The target is toxin HicA from the Microgenomates group.

Target sequence: MTRLPSLKPRQILKILKKKGFKEVKQVGSHMHLYHPISRLRTSVPMHNKDLKRKTLASILRQANLRVEELRR

Starting nanobody, numbered sequentially along the chain: QVQLQESGGGLVQPGGSLRLSCAASGSISSLYLTGWYRQDPGKGRELVALIYSGGSTNYAGSVKGRFTISRDNAKNTVYLEMSSLKPEDTAVYYCNAYYVDDDGYYSEFWGQGTQVTVSS

Computed backbone of the complex, before any changes:
Amino acid sequence: MTRLPSLKPRQILKILKKKGFKEVKQVGSHMHLYHPISRLRTSVPMHNKDLKRKTLASILRQANLRVEELRR
Amino acid sequence: QVQLQESGGGLVQPGGSLRLSCAASGSISSLYLTGWYRQDPGKGRELVALIYSGGSTNYAGSVKGRFTISRDNAKNTVYLEMSSLKPEDTAVYYCNAYYVDDDGYYSEFWGQGTQVTVSS
């Protein structure tokens, strides 16, 4: 098994927006995003530290992102 | 470890149909993403179709409307239904799968490939 890459919240937000997700609202410490075509939803914690790998895995699954898309 | 085994390839005339199967040795319902890639000799593998654990699908533009990916969780098998086949669909077709765990680790699995040849 291989570790997912380390990404900061700003990096995954940029990727999600490039893939067509829109920021909807912030609830607590999380920004919620919605893709208007696929109707997928995900949320991203808003801090300056690397995302926990568990959190990044959840975002991948929720947003239908491939691992290779994290390297762009 | 998950092993993937493709079947269903062969020689077919233009306009014909084939059904590819990808049988998994483990539970396919636990896989995050499964799909099909294809490769010409000396070139990289190109995406054909994906199916996600939630059932969403994605297709390469060159196969949209002609190919259909589906999943049978009870049989741990992913299918690629190919119709209106063209000579440019000739390639080795590979099954691919990803597993992503809750701790942020991933594993990628590939089958050995099955040849599809479309010629008159």

All structures and binding effects described here were computed rather than measured, and however reasonable they look, they remain predictions.

The first mutant, S29F/E108K, changed a CDR1 serine and a CDR3 glutamate, neither in lasting contact with the target. It was favored by the calculation and became the parent. K108 formed a salt bridge with target E68, while F29 stayed out of contact. The binder also gained a hydrogen bond from the D101 backbone to target R61, and Y99 left target M1. Replacing an acid with a base near E68 probably helped, although the substitutions were not tested separately.

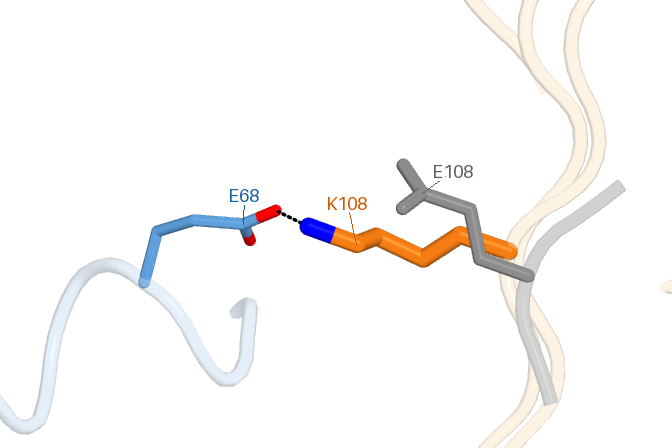
E108K near target E68, with the old side chain in gray, the new one in orange and the target in blue. Here and below, any dashes link polar atoms that lie close in one sampled model; the text goes by what most predictions agree on, which may be fewer bonds.

Y99T/S107G/K108V altered three CDR3 positions: Y99 had no stable contact, S107 grazed target M1, and K108 held the salt bridge to target E68. The combination was predicted to be beneficial and was carried forward. T99 and G107 only brushed M1, as V108 did E68. Binder V100 now packed against target L4 and R61, and D102 against target K54, while binder L50 and D101 lost contacts. Better seating of the loop may have outweighed these losses. The salt bridge was dispensable, so removing the original acid may have mattered more than adding a base.

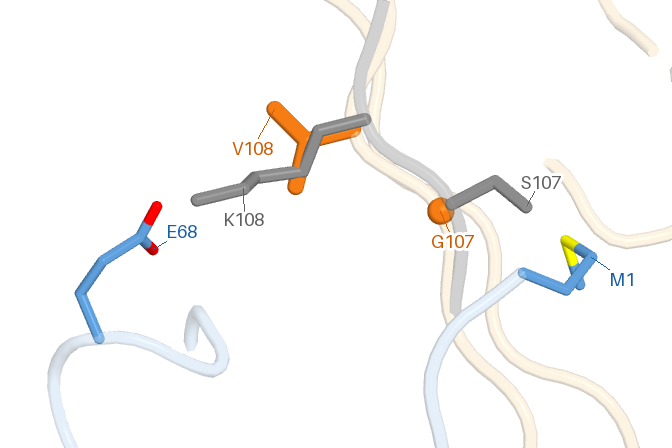
K108V and S107G with target M1 and E68.

In Y98T/T99I, the CDR3 tyrosine being replaced had lain against target R66, V67 and E68 and hydrogen-bonded to E68, whereas T99 had only skimmed target M1. The calculation strongly disfavored this mutant. T98 made no lasting contact, I99 remained marginal, and the binder shifted, losing the bond from framework Y37 to target R66 and the packing of V100 on target L4 and R61. Threonine was probably too short to replace the ring.

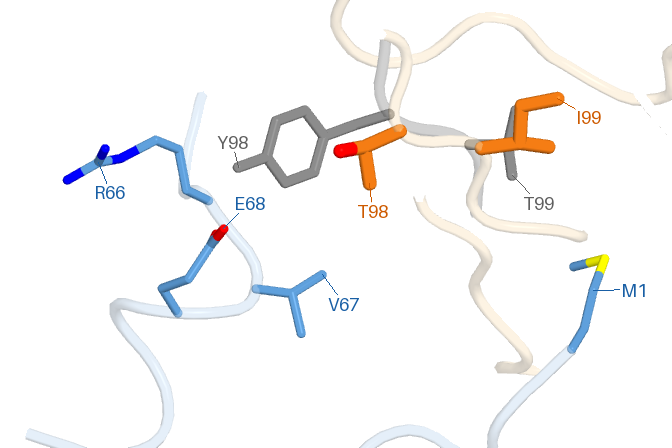
Y98T and T99I with target M1, R66, V67 and E68.

L33Q/Y98F/G104R involved CDR1 L33, which rested on target R66; Y98, which bonded to target E68; and CDR3 G104, whose backbone paired with that of target L4. It was computed to be highly unfavorable. No reliable binding mode emerged, so the new contacts were unknown. Phenylalanine lacks the hydroxyl for E68, and arginine may have crowded the close backbone approach to L4.

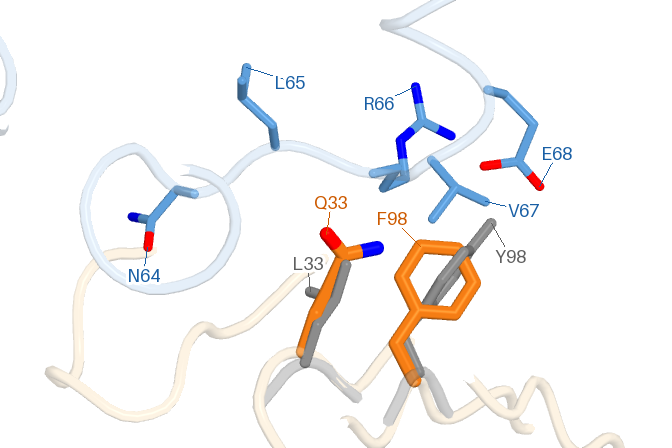
Y98F and L33Q laid onto the parent's pose, with target N64 through E68.

The next mutant was D101E/Y105F, in CDR3. D101 had lightly touched target M1, A57 and R61, while Y105 covered target M1, T2 and R3 and hydrogen-bonded to R3. The predicted effect was severely deleterious, and the binder could not be placed with confidence. Both changes are conservative, but losing the tyrosine hydroxyl may have broken the bond to R3. A cost from the longer acid could not be excluded.

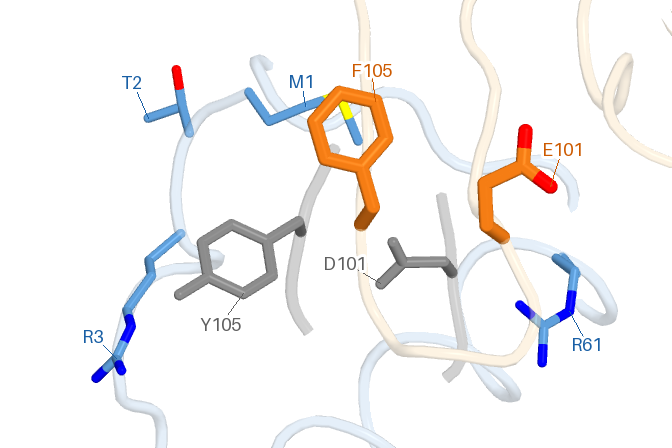
Y105F and D101E overlaid on the parent's pose, with target M1, T2, R3 and R61.

Y32E/D101W/Y106V replaced the peripheral D101 and two tyrosines. Y32, in CDR1, had leaned on target L60 and R61 and bonded to the backbone of target L65. Y106, in CDR3, had paired with the target T2 backbone and lain across target T2, R3, L4 and V67. This mutant was heavily disfavored by the calculation and gave no dependable complex. Neither glutamate nor valine was likely to cover the largely nonpolar surfaces those rings had occupied.

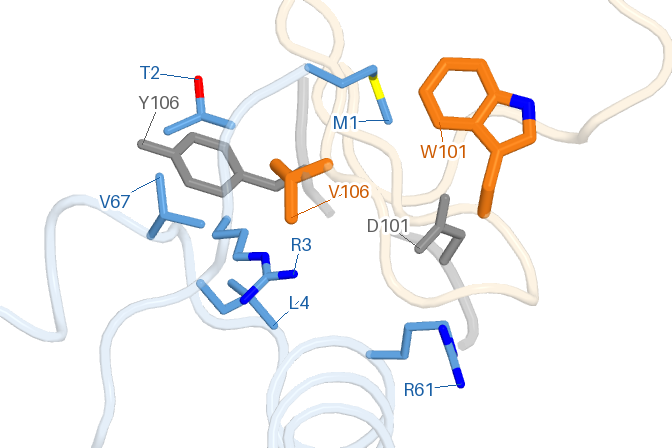
Y106V and D101W laid onto the parent's pose, with target M1 through L4, R61 and V67.

Y32L/Y98H/V100L changed the tyrosines bonded to target L65 and E68, together with V100, which nestled among target L4, A57 and R61 and bonded to R61 through its backbone. The result was computed to be very unfavorable, with an uncertain pose. Leucine at 32 cannot donate a side-chain hydrogen bond, histidine has less reach than tyrosine, and leucine at 100 may have overfilled its site. Any of these could have contributed.

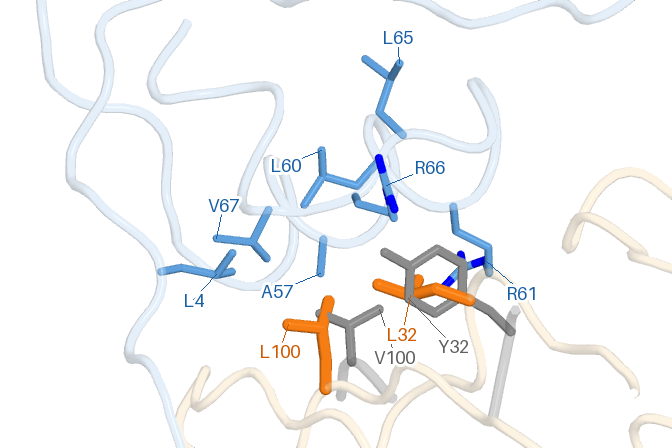
V100L and Y32L with target L4, A57, L60, R61, L65, R66 and V67.

In Y52S/D101N, the outgoing CDR2 tyrosine had packed against target N64 and bonded to its backbone, and D101 had sat at the edge of target M1, A57 and R61. The pair was predicted to be beneficial and became the new parent. S52 merely brushed N64, and N101 kept the same light contacts. Binder L33 moved from target R66 to N64, V100 gained packing on target L60, and binder S56 lost a hydrogen bond to N64. Removing the bulky ring may have let neighboring residues settle closer, though the neutral amide at 101 could also have been responsible.

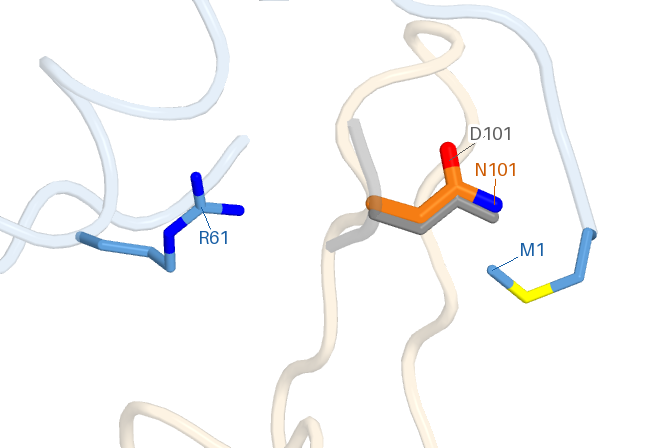
D101N with target M1 and R61.

Y32V/Y105A/Y106F addressed the tyrosine beside target L60, R61 and L65 and both tyrosines on the target's N-terminus. The calculation disfavored it by a wide margin and found no trustworthy pose. F106 retained a ring, but valine and alanine presumably gave up much of the packing at 32 and 105, along with the bonds to target L65 and R3.

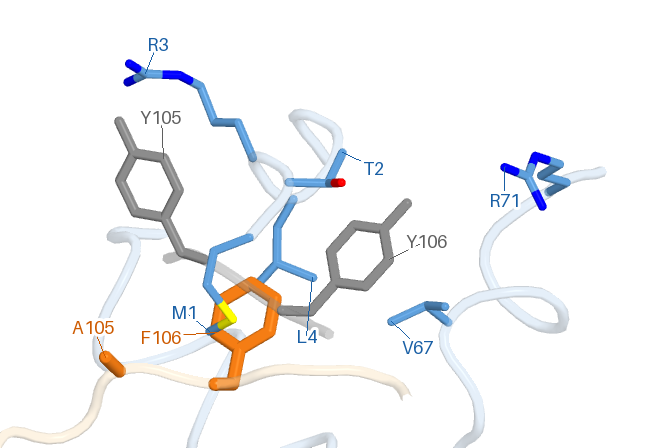
Y106F and Y105A overlaid on the parent's pose, with target M1 through L4, V67 and R71.

Y98E/D103Y exchanged Y98, by then lying against target R66 and E68 and bonded to E68, and CDR3 D103, whose backbone bonded to target R53. It was predicted to be strongly deleterious. E98 still contacted R66 and bonded to the target V67 backbone, but no longer engaged E68, and Y103 only grazed R53. Binder L33 regained R66, while V100 lost target L60. The likely costs were an acid placed near E68 and another removed from near the basic R53.

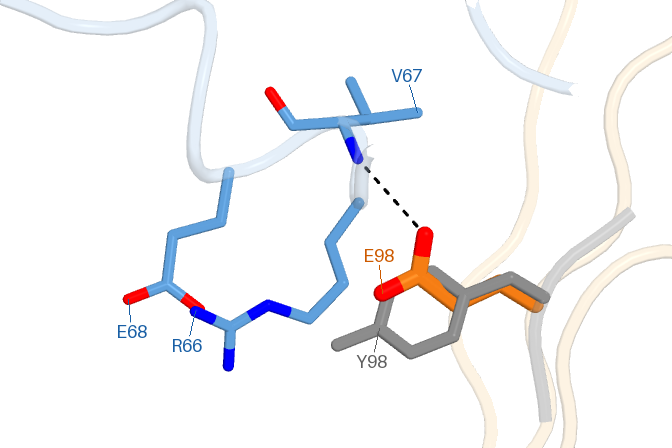
Y98E with target R66, V67 and E68.

Y32F/G107Q took the hydroxyl from the tyrosine bonded to the target L65 backbone and added a side chain to a glycine that skimmed target M1. This was computed to be markedly unfavorable, and no convincing binding mode was obtained. The result suggested that a ring alone was insufficient at 32, although glutamine might also have strained or crowded CDR3.

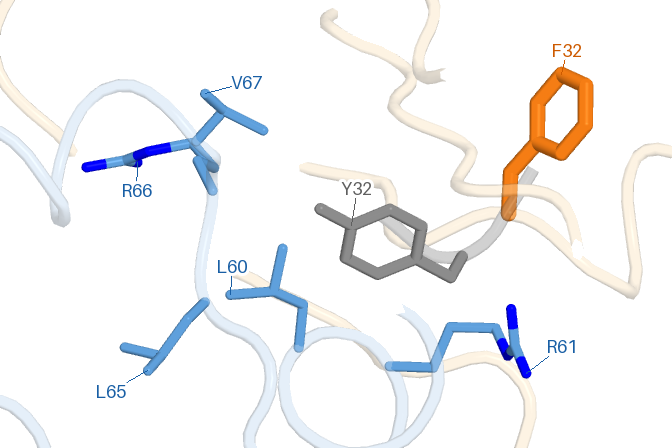
Y32F with target L60, R61, L65, R66 and V67.

Y32F/Y98F/D102V changed the tyrosines bonded to target L65 and E68, plus CDR3 D102, which lay against target K54, paired with its backbone and formed a salt bridge with target R61. The calculation sharply disfavored the mutant, leaving its placement unresolved. Each substitution removed a polar group, so added hydrophobicity apparently could not stand in for those directional interactions.

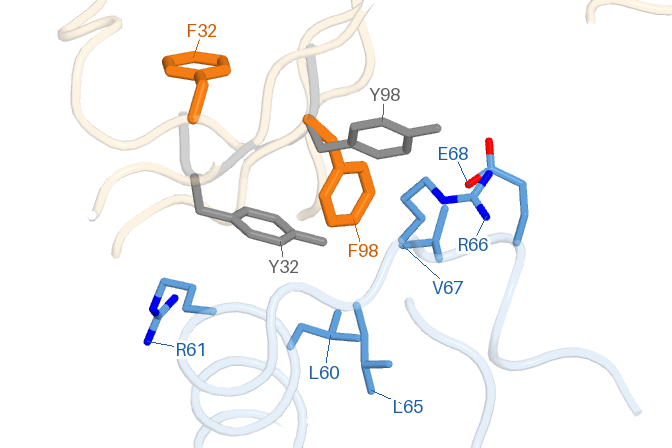
Y98F and Y32F laid onto the parent's pose, with target L60, R61, Q62 excluded and L65 through E68.

In T99V/Y105N/Y106D, T99 had made only glancing contact with target M1, whereas the tyrosines had together covered target M1 through L4 and V67. A large deleterious effect was predicted, with no reliable complex. Small polar side chains probably could not replace the broad rings, and aspartate would be a poor neighbor for L4 and V67.

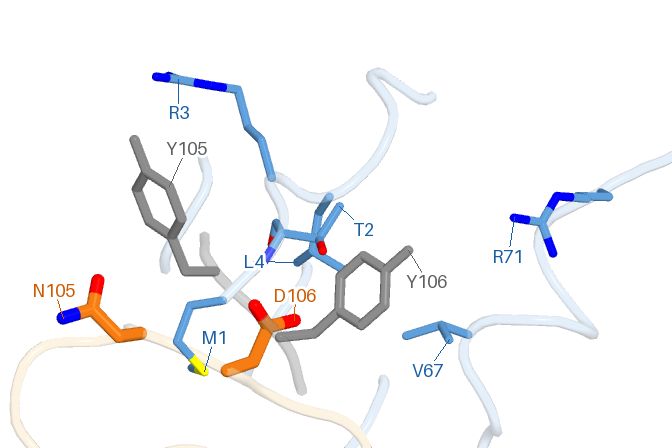
Y106D and Y105N overlaid on the parent's pose, with target M1 through L4, V67 and R71.

Y32R/Y98T replaced the ring against target L60 and R61 and the ring against target R66 and E68. It too was computed to be highly unfavorable, and its pose was uncertain. Arginine at 32 would bring positive charge toward R61, while threonine at 98 had already failed to reach the target in an earlier mutant.

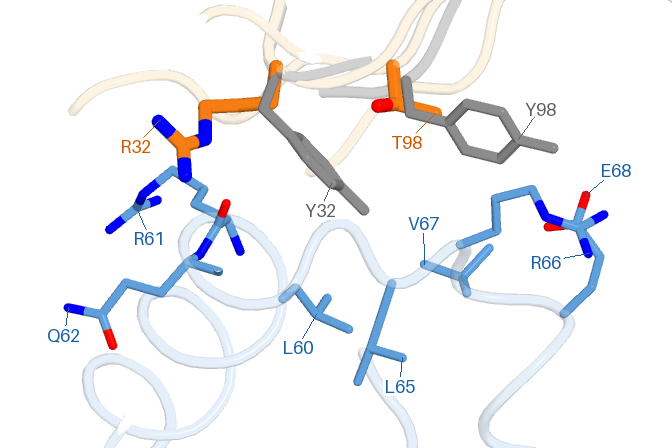
Y32R and Y98T laid onto the parent's pose, with target L60, R61, Q62 and L65 through E68.

Y32I/Y106N altered one tyrosine bonded to the target L65 backbone and another spanning target T2 through L4 and V67. The calculation weighed heavily against it and could not settle on a binding mode. Isoleucine offers no hydroxyl for L65, and asparagine presumably offered too little nonpolar surface for L4 and V67.

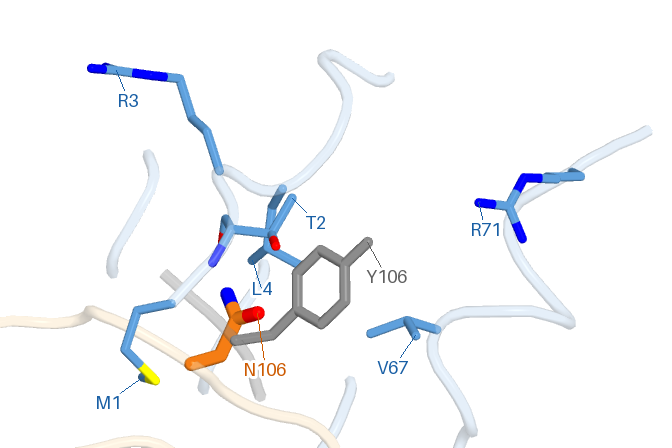
Y106N overlaid on the parent's pose, with target M1 through L4, V67 and R71.

Y32F/Y98E combined two substitutions tried earlier, at the positions bonded to target L65 and E68. The pair was predicted to be severely deleterious. In the modelled complex, F32 had no lasting contact at all, which suggested that the hydroxyl had helped hold the ring against target L60 and R61. E98 contacted target R66 and V67 and bonded to the V67 backbone, and binder Y37 gained packing on R66, evidently without making up the loss.

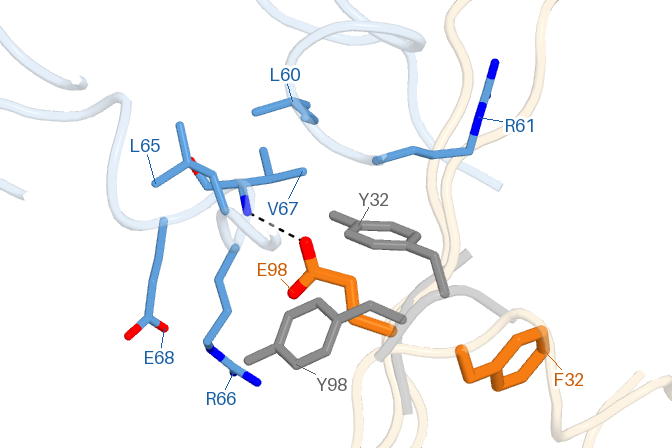
Y98E and Y32F with target L60, R61 and L65 through E68.

D102T/D103Q changed the adjacent CDR3 aspartates, the first engaging target K54 and R61 and the second bonding through its backbone to target R53. It was strongly disfavored by the calculation, with no dependable pose. Backbone bonds could in principle survive these changes, so the likelier costs were the salt bridge to R61 and the negative charge facing this basic helix.

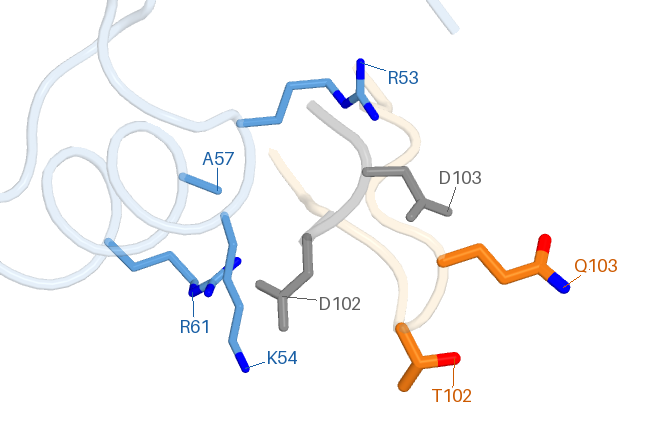
D102T and D103Q laid onto the parent's pose, with target R53, K54, A57 and R61.

D103H/Y105W/Y106W involved the aspartate next to target R53 and the tyrosine pair on the target's N-terminus. The outcome was computed to be very unfavorable, and the binder's position was poorly defined. Aromatic character alone seemed not to suffice: the larger indoles may have fitted badly, though losing the acid at 103 may also have counted.

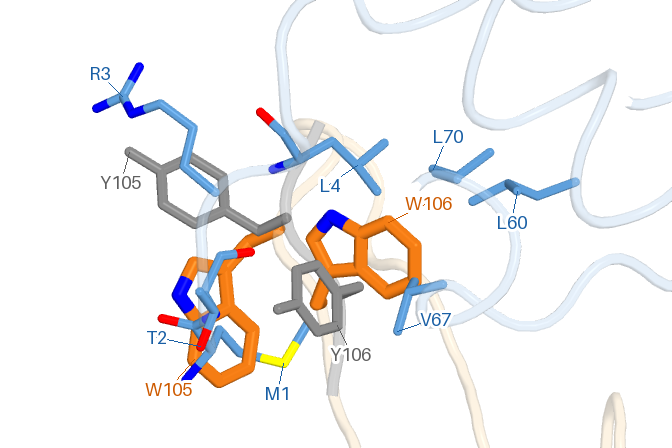
Y106W and Y105W overlaid on the parent's pose, with target M1 through L4, L60, V67 and L70.

S52G/S56M/D102N changed CDR2 S52, which brushed target N64; CDR2 S56, which brushed target S38, L40 and N64; and D102, the partner of target K54 and R61. It was predicted to be highly deleterious and yielded no credible complex. Asparagine resembles aspartate in shape but cannot form the salt bridge, which again pointed to charge at 102, although the CDR2 changes were not separated from it.

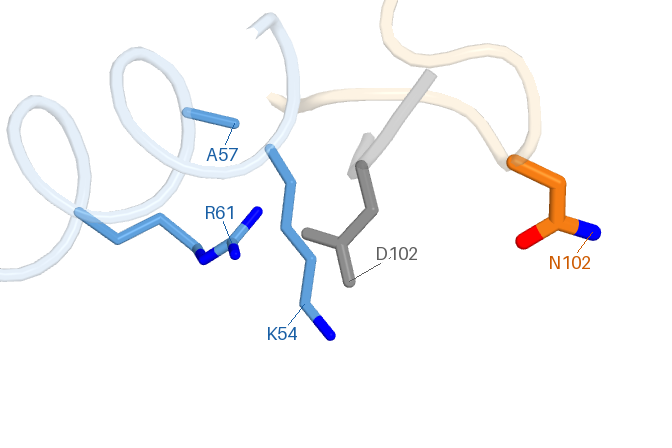
D102N laid onto the parent's pose, with target K54, A57 and R61.

The best design overall was the Y52S/D101N mutant, which differed from the start by S29F/Y52S/Y99T/D101N/S107G/E108V. The calculation favored it by a large margin over the starting nanobody, and its interface was predicted with confidence.

Final sequence: QVQLQESGGGLVQPGGSLRLSCAASGSIFSLYLTGWYRQDPGKGRELVALISSGGSTNYAGSVKGRFTISRDNAKNTVYLEMSSLKPEDTAVYYCNAYTVNDDGYYGVFWGQGTQVTVSS

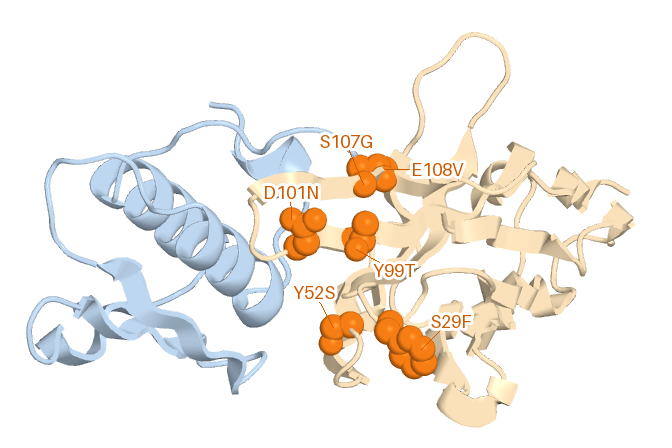
The whole final complex, with the target in pale blue, the binder in pale orange and the side chains that differ from the start as orange spheres.

Against HicA, the predictions favored a binder built around four tyrosines. Y32 lay against target L60 and R61 and bonded to the L65 backbone, Y98 engaged target R66 and E68, and Y105 and Y106 covered the target's N-terminus, with Y105 bonding to R3 and Y106 reaching V67. They also favored a compact hydrophobic residue at 100, among target L4, A57, L60 and R61, and aspartates at 102 and 103 facing the basic R53, K54 and R61. G104 paired with the target L4 backbone, while binder L33 on target N64, and binder Y37 and L50 on target R66, completed the interface.

The predicted gains came from mutants that preserved this core and changed its surroundings, leaving small, uncharged residues at 52, 99, 101, 107 and 108. The calculations argued against replacing any of the four tyrosines, even with another aromatic residue, against neutralizing D102 or D103, and against placing an acid near target E68. Enlarging V100, G104 or G107 also appeared only in disfavored mutants. Because every mutant carried several substitutions, these preferences are inferences, best supported at the repeatedly varied tyrosines and D102.